Client: The target is the secondary thiamine-phosphate synthase enzyme from Bacteria, and the binder is a nanobody; each chain is numbered sequentially.
Target sequence: MRTVIVRTQQKDQVVDITDTVEQYLSQEGPEDGLCSIFVANTTCALTTADLDPGTDLDLLDALRHMLPHLSYRHPHDPDHTPDHLLSSIIGPGLVVPYSDRQLMLGTWQSVILVELDGPRERTLHLHAF
Starting nanobody: QVQLVESGGGSVQAGGSLRLSCAASGRDISDYVMAWFRQAPGKERENVAVISRLGRRTYYAESVKGRFTISRDNAKNTVYLQMNSLKPEDTAVYYCAANDGVFNPRPTPEQFDYWGQGTQVTVSS

The predicted pose of the binder on its target:
């Protein structure tokens, strides 16, 4: 298991973490298996996406337009309730199969961290088994 | 700690090609995300291309996609930018940059800690 810090730079940002995960796989774990990828923070999330130029911005725009404008009941930080909801809806983790120490991704598929309340340091836990 | 030196710039007619090289020393570039940026007179420095540590993933600015190719040879500690079908608007100083952080599809200059001195590329009509 390894913990990695990802430093995001913007309020809303997509970061391609595929390389970070594959660097970990090059150094640790079985040659083939499953890689658990988990972000130990709220207000950000993990998923996969196609990241042609501009597609990252389209994803962020779509996410910001998905939630209805409601009166939220968040007691600690009501201005950030949409950020927490989007994080929960997308999810904090993935399990990705890998072979020959490389993630078994489609040609256009990247593992991404979606930042919704940056700039921040985000904590990734990586575990190959 | 890593030192970056660009080469391969020069003058070329529109439609021509150039290949830029960025030789690194002091540290192994296999630990770094590498990028090319450019700055035209009176404009802000903009990302042209970025390549992951392992060289498996790249992103390009829309203005150069299909014409430029970033590559790396970690054994030679060198990064390249192959520039084809050059246009007058590609005229700029081109900078090599390195970052030991994460691979970002929209890299900004603030994300990079190490920079070369730049090499001039001039494309005449």

Consultant: Every structure and every outcome here is computed, not measured, so any effect on binding still awaits an experiment.

Client: The first round pairs L54T with Y59T, both in CDR2. What do the old residues do?

Consultant: L54 makes a backbone hydrogen bond to the target's D19 and lies against its E22. Y59 hydrogen-bonds to the target's D16 and covers D16 and L51. With both replaced, the design is a much poorer predicted binder than the starting one, which remains the current lead. The model settles on no reliable pose, so new contacts can't be read. Threonine lacks tyrosine's aromatic ring, which may leave the D16 and L51 area undercovered.

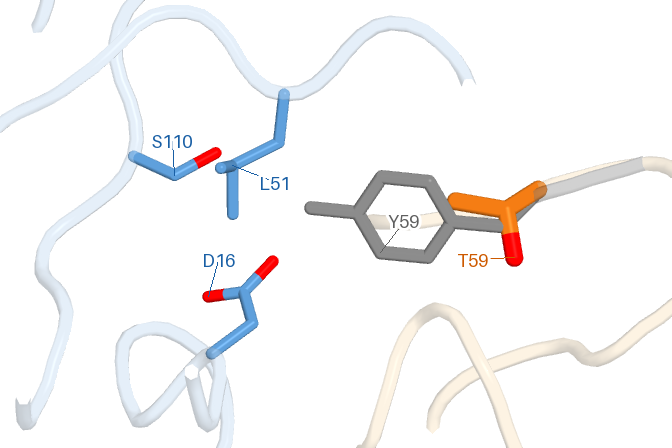
Y59T laid onto the earlier design's pose, near target residues D16, L51 and S110, with the old side chain gray, the new one orange and the target's residues blue. These views use one predicted model apiece and draw its polar contacts as dashes; the discussion ignores those that don't recur across predictions.

Client: What about R56L in CDR2 with F103V in CDR3?

Consultant: R56 forms a salt bridge with the target's E22 and touches its Q102. F103 shares a backbone-to-backbone hydrogen bond with the target's D16 and rests its side chain there. The modelled interface deteriorates badly, and the current lead stands. No trustworthy placement emerges. Leucine cannot supply the positive charge that faces E22, a plausible part of the loss.

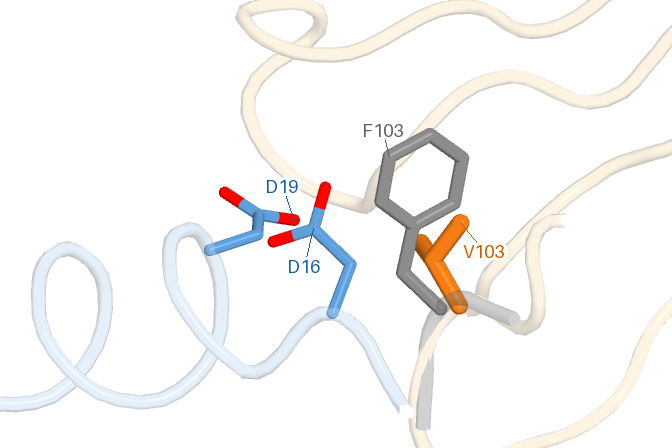
F103V near target residues D16 and D19.

Client: Now L54Y and Y59D, so the tyrosine appears at 54 and disappears from 59.

Consultant: The residues being replaced are the same pair as in the first round: L54 at the target's D19 and E22, Y59 at its D16 and L51. This version is a far poorer predicted binder, and the current lead is unchanged. Again the pose is unreliable. The aspartate at 59 would probably be repelled by the target's D16, but the round does not test L54Y alone.

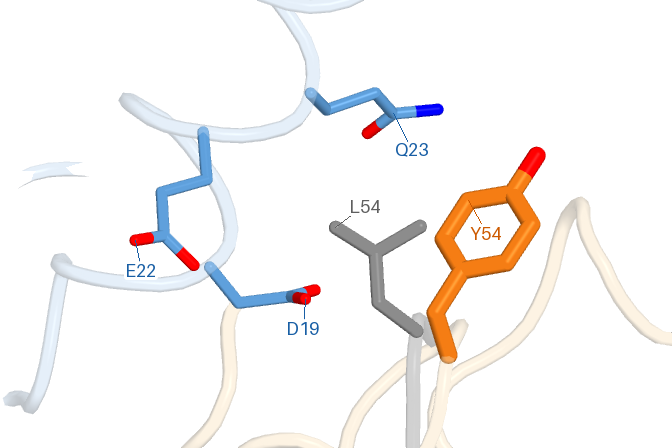
L54Y laid onto the earlier design's pose, near target residues D19, E22 and Q23.

Client: D31Y in CDR1 and S52V in CDR2?

Consultant: D31 has no lasting contact with the target, while S52 sits against the target's D19. Together the substitutions give a much poorer predicted binder, so they are dropped. The model offers no dependable arrangement. At 52, a small polar side chain gives way to a greasy one beside an acidic residue, which may be unfavorable.

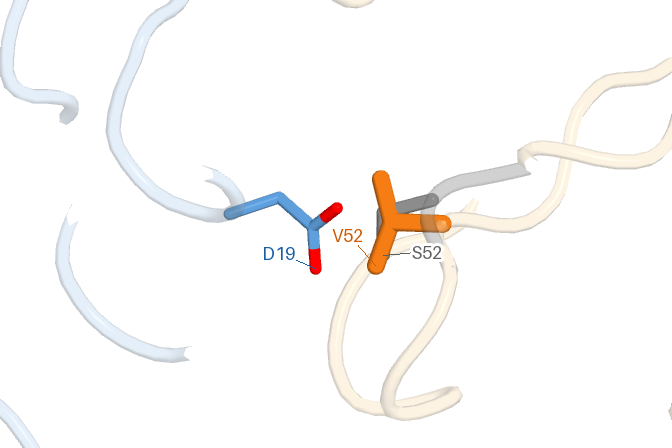
S52V near target residue D19.

Client: L54H together with F103I?

Consultant: L54 has its backbone bond to the target's D19 and its contact with E22; F103 has its backbone bond and side-chain contact at D16. The modelled interface deteriorates sharply, and the current lead holds. There is no settled pose to inspect, and the earlier contacts do not say which substitution matters more.

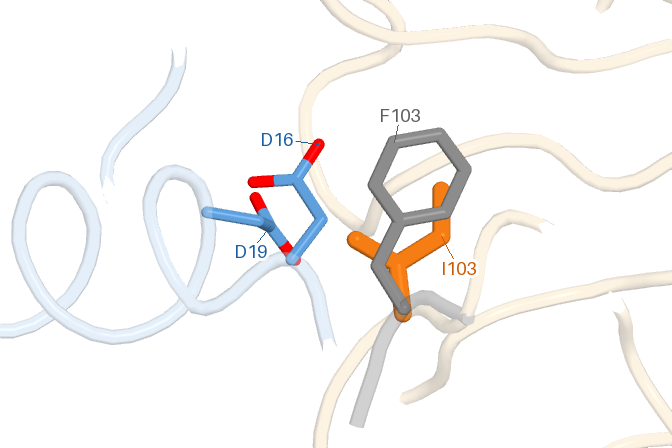
F103I near target residues D16 and D19.

Client: Next, three at once: D31S, Y59T and N104K.

Consultant: D31 still has no steady partner. Y59 bonds to the target's D16 and covers L51, and N104, in CDR3, only grazes the target's Q13 and V14. The triple variant is a far poorer predicted binder and is not carried forward. Its pose cannot be trusted. Losing the ring at 59 is one likely contributor, though lysine also brings a charge close to nonpolar V14.

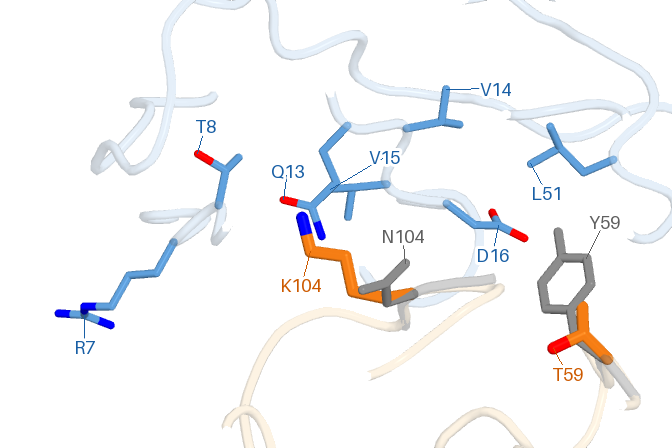
Y59T and N104K laid onto the earlier design's pose, near target residues R7, T8, Q13, V14, V15, D16 and L51.

Client: Two asparagines in CDR2, R57N and Y59N?

Consultant: R57 lies on the target's T18, and its side chain hydrogen-bonds to S110 and to the backbone of Q109. Y59 serves D16 and L51. With asparagine at both, the design becomes a much poorer predicted binder; the current lead stays. No convincing pose survives. Asparagine is smaller than either old residue and has neither the charge nor the ring, so both sites may lose reach.

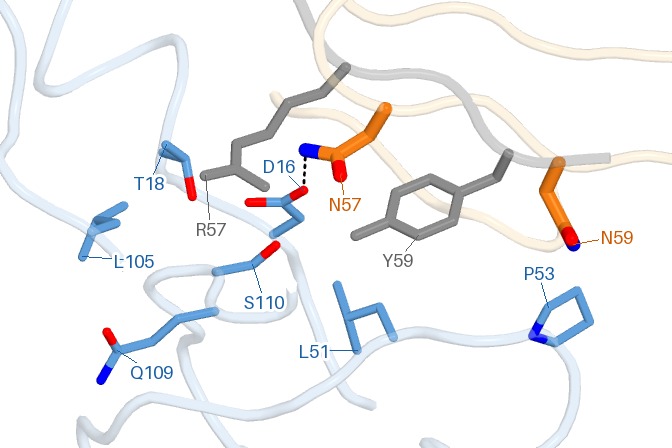
R57N and Y59N near target residues D16, T18, L51, P53, L105, Q109 and S110.

Client: F103W and R106K look like milder exchanges, aromatic for aromatic and positive for positive.

Consultant: F103 holds the target's D16 through its backbone and side chain. R106, also in CDR3, forms a salt bridge with the target's D56 and touches L57. The outcome is a far poorer predicted binder, and the current lead is kept. The model finds no steady pose. Lysine preserves the charge, so charge loss is no explanation; tryptophan's extra bulk may be one.

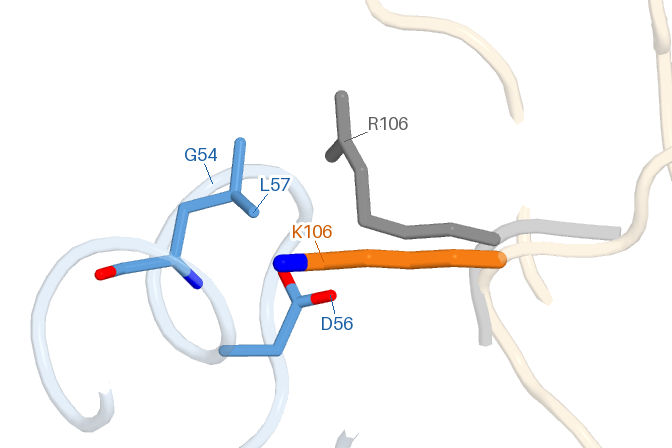
R106K laid onto the earlier design's pose, near target residues G54, D56 and L57.

Client: R53T, R57W and R106N remove three arginines.

Consultant: R53, in CDR2, pairs with the target's D19 by a salt bridge and a backbone hydrogen bond. R57 covers T18 and bonds to Q109 and S110, and R106 pairs with D56. Without them the modelled interface deteriorates severely, and the current lead remains. No usable pose is left. At 57, tryptophan swaps a positive charge for uncharged bulk, which may suit this polar spot poorly, but the three effects cannot be separated.

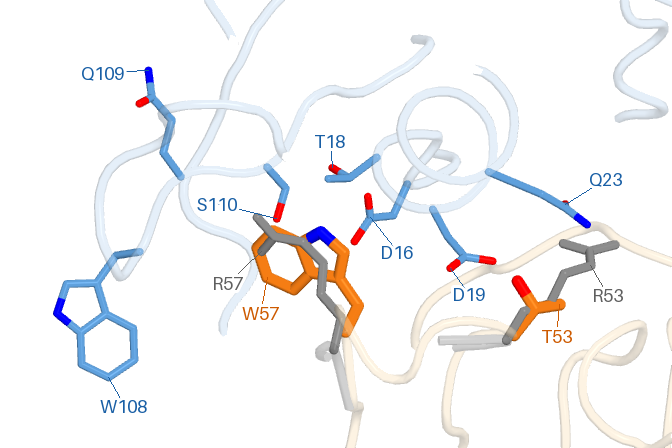
R57W and R53T laid onto the earlier design's pose, near target residues D16, T18, D19, Q23, W108, Q109 and S110.

Client: N104V, P105V and R106S, three neighbors in CDR3?

Consultant: N104 grazes the target's Q13 and V14, P105 rests on V14 and V15, and R106 has its salt bridge with D56. This trio is a better predicted binder and becomes the current lead. V104 now sits against Q13 and V15, V105 moves onto D52, P53 and D56, and S106 makes only slight contact with P53 and G54. The interface gives up the D56 salt bridge and R53's backbone bond to D19. Valine's nonpolar surface probably suits V15 better than asparagine does, though the gain belongs to the trio.

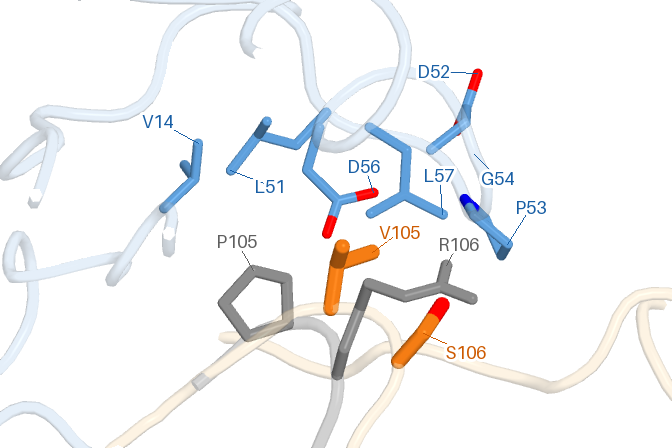
P105V and R106S near target residues V14, L51, D52, P53, G54, D56 and L57.

Client: From that lead, F103N and V104T?

Consultant: F103 bonds to and covers the target's D16; V104 covers Q13 and V15. The pair is a much poorer predicted binder, so both substitutions are discarded. Here the pose is readable: N103 keeps the backbone bond to D16 but loses the side-chain contact, and T104 only skims Q13 and V14. V102 also leaves Q9, and V105 leaves D52. Both new side chains are more polar, which may weaken the nonpolar contacts of this loop.

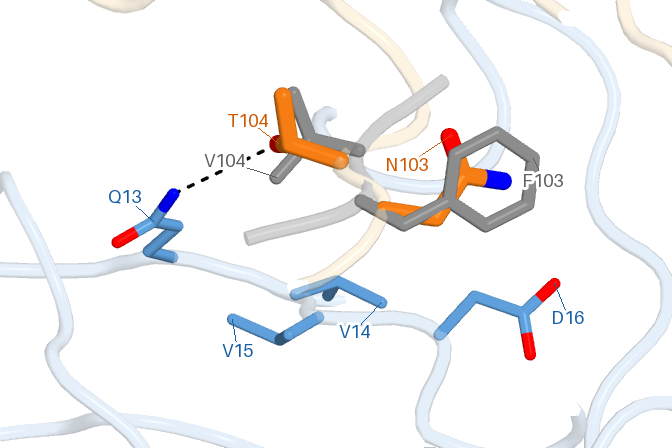
V104T and F103N near target residues Q13, V14, V15 and D16.

Client: R53S, V102H and V104S?

Consultant: In the current lead, R53 hydrogen-bonds to the target's Q23, V102 in CDR3 touches Q9 and V15, and V104 touches Q13 and V15. The modelled interface deteriorates greatly with this set, and the lead does not change. No pose is reliable enough to describe. Histidine and serine are more polar than the valines they replace, a likely handicap beside V15.

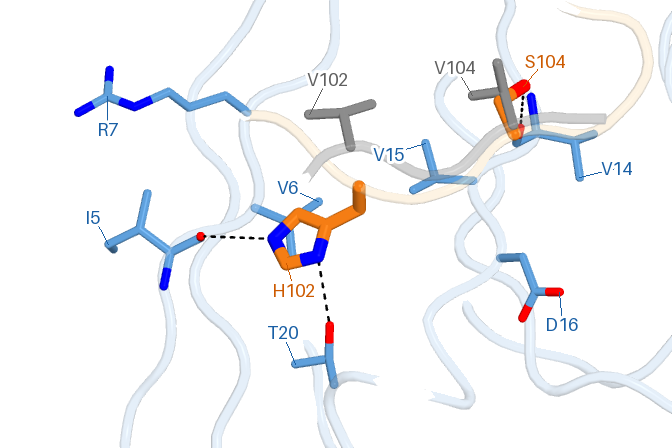
V102H and V104S near target residues I5, V6, R7, V14, V15, D16 and T20.

Client: G55L and R57Y, both in CDR2?

Consultant: G55 lies lightly against the target's D19. R57 covers T18 and S110 and hydrogen-bonds to S110 and the backbone of Q109. The double variant is a far poorer predicted binder, and the current lead persists. The pose is lost. Tyrosine lacks arginine's positive charge, and leucine adds bulk where glycine had none; either could contribute.

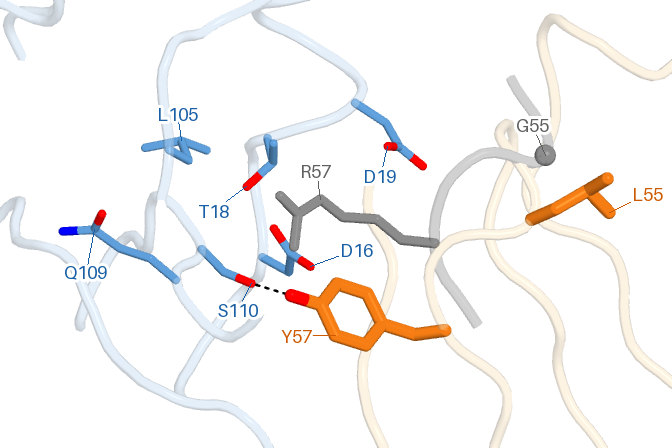
R57Y and G55L near target residues D16, T18, D19, L105, Q109 and S110.

Client: R56G, V105H and Q111D?

Consultant: R56 pairs with the target's E22 and touches Q102. V105 covers D52, P53 and D56, while Q111, in CDR3, lies on Q9 and bonds to it through its backbone. The result is a much poorer predicted binder, leaving the current lead in place. Nothing dependable can be said of the new contacts. Glycine has no charged side chain to answer E22, which may account for part of the drop.

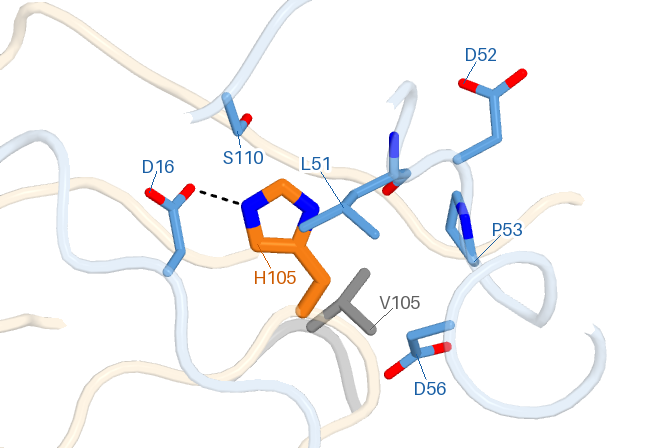
V105H near target residues D16, L51, D52, P53, D56 and S110.

Client: R53N with F103L?

Consultant: R53 hydrogen-bonds to the target's Q23; F103 keeps its backbone bond and side-chain contact at D16. The pair is a better predicted binder and becomes the current lead. N53 retains the bond to Q23, and L103 retains both contacts with D16. G55 gains a backbone hydrogen bond to D19, while R57 loses some contact with S110. These modest changes do not clearly explain the gain, nor do they show which substitution earns it.

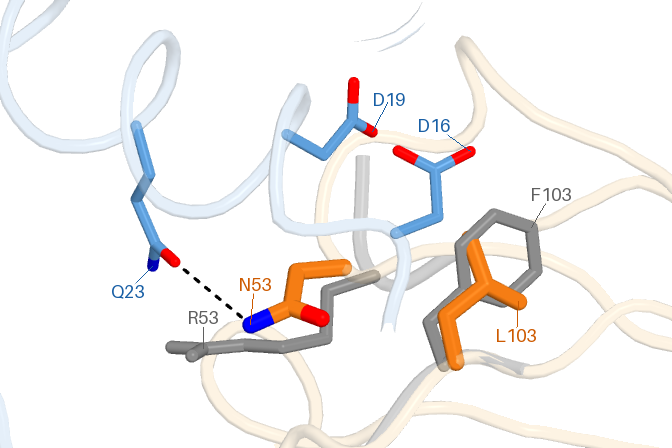
F103L and R53N near target residues D16, D19 and Q23.

Client: On top of that, L54Y and R57K?

Consultant: L54 has its backbone bond to the target's D19 and touches D19, E22 and Q23. R57 covers T18 and bonds to S110 and the backbone of Q109. With both exchanged, the modelled interface improves by a large margin, and this is the new current lead. Y54 keeps the backbone bond and the contacts with D19 and Q23. K57 keeps S110 and T18 and adds a salt bridge with D16. Nearby, N53 gains a backbone bond to D19, and R56 shifts its salt bridge from E22 to D19. Lysine's charge opposite D16 is a reasonable partial explanation, but the substitutions are not tested separately.

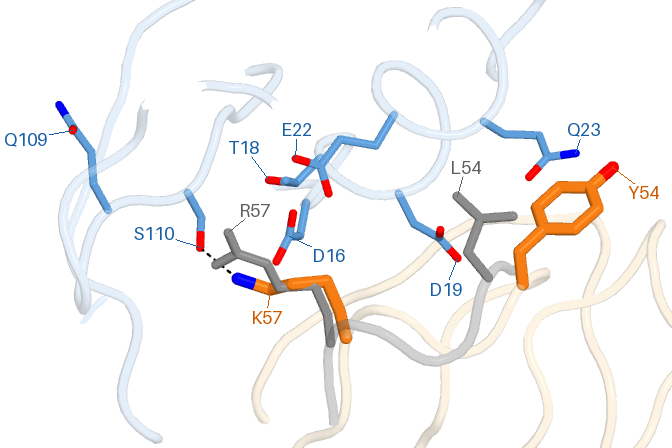
R57K and L54Y near target residues D16, T18, D19, E22, Q23, Q109 and S110.

Client: And Y54N, N99Q and Q111N?

Consultant: Y54 bonds to and covers the target's D19 and also touches Q23. N99, in CDR3, just brushes Q9, and Q111 holds Q9 and hydrogen-bonds to Q10. This is a much poorer predicted binder, so the current lead stays. Q99 gains a hydrogen bond to Q9, and N111 holds Q9 but loses Q10. N54, however, has only slight contact with D19, and the backbone bonds from N53 and G55 to D19 vanish. Asparagine is smaller than tyrosine and has no ring, which may loosen this part of CDR2.

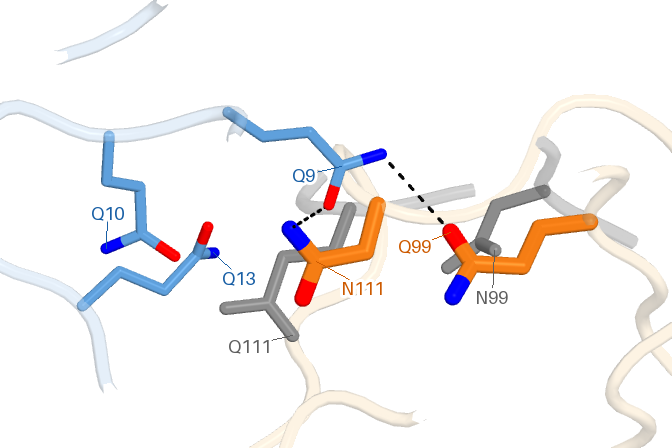
Q111N and N99Q near target residues Q9, Q10 and Q13.

Client: Which design finishes as the best?

Consultant: The one that gained L54Y and R57K, built on the two earlier improvements. It is a far better predicted binder than the starting design.
Final design: QVQLVESGGGSVQAGGSLRLSCAASGRDISDYVMAWFRQAPGKERENVAVISNYGRKTYYAESVKGRFTISRDNAKNTVYLQMNSLKPEDTAVYYCAANDGVLVVSPTPEQFDYWGQGTQVTVSS

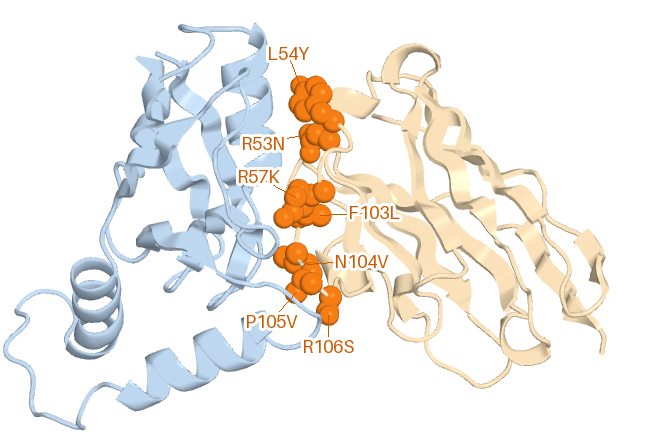
The whole final complex, with the target pale blue, the binder pale orange and the side chains that differ from the start as orange spheres.

Client: So what does this target want from a binder?

Consultant: The predictions favor a CDR2 that meets an acidic patch and a CDR3 that stays largely nonpolar. In CDR2, N53, Y54 and G55 all give backbone hydrogen bonds to the target's D19, with small, polar S52 beside them. R56 and K57 supply positive charge to D19 and D16, and every uncharged replacement tried at either position sits in a losing set. Y59 reaches D16 and L51; threonine, aspartate and asparagine there all accompany large losses.

In CDR3, V102, V104 and V105 cover Q9, V15, Q13 and the stretch from L51 to D56. Polar replacements for these valines are best avoided. L103 suits D16, yet valine and isoleucine appear in losing sets, so being nonpolar is not enough. Q111 holds Q9 and Q10. The salt bridge from R106 to D56 looks dispensable, since the set containing R106S improves.

Most substitutions came in groups, so these are leanings, not isolated effects. L54Y shows why that matters: it loses alongside Y59D and wins alongside R57K.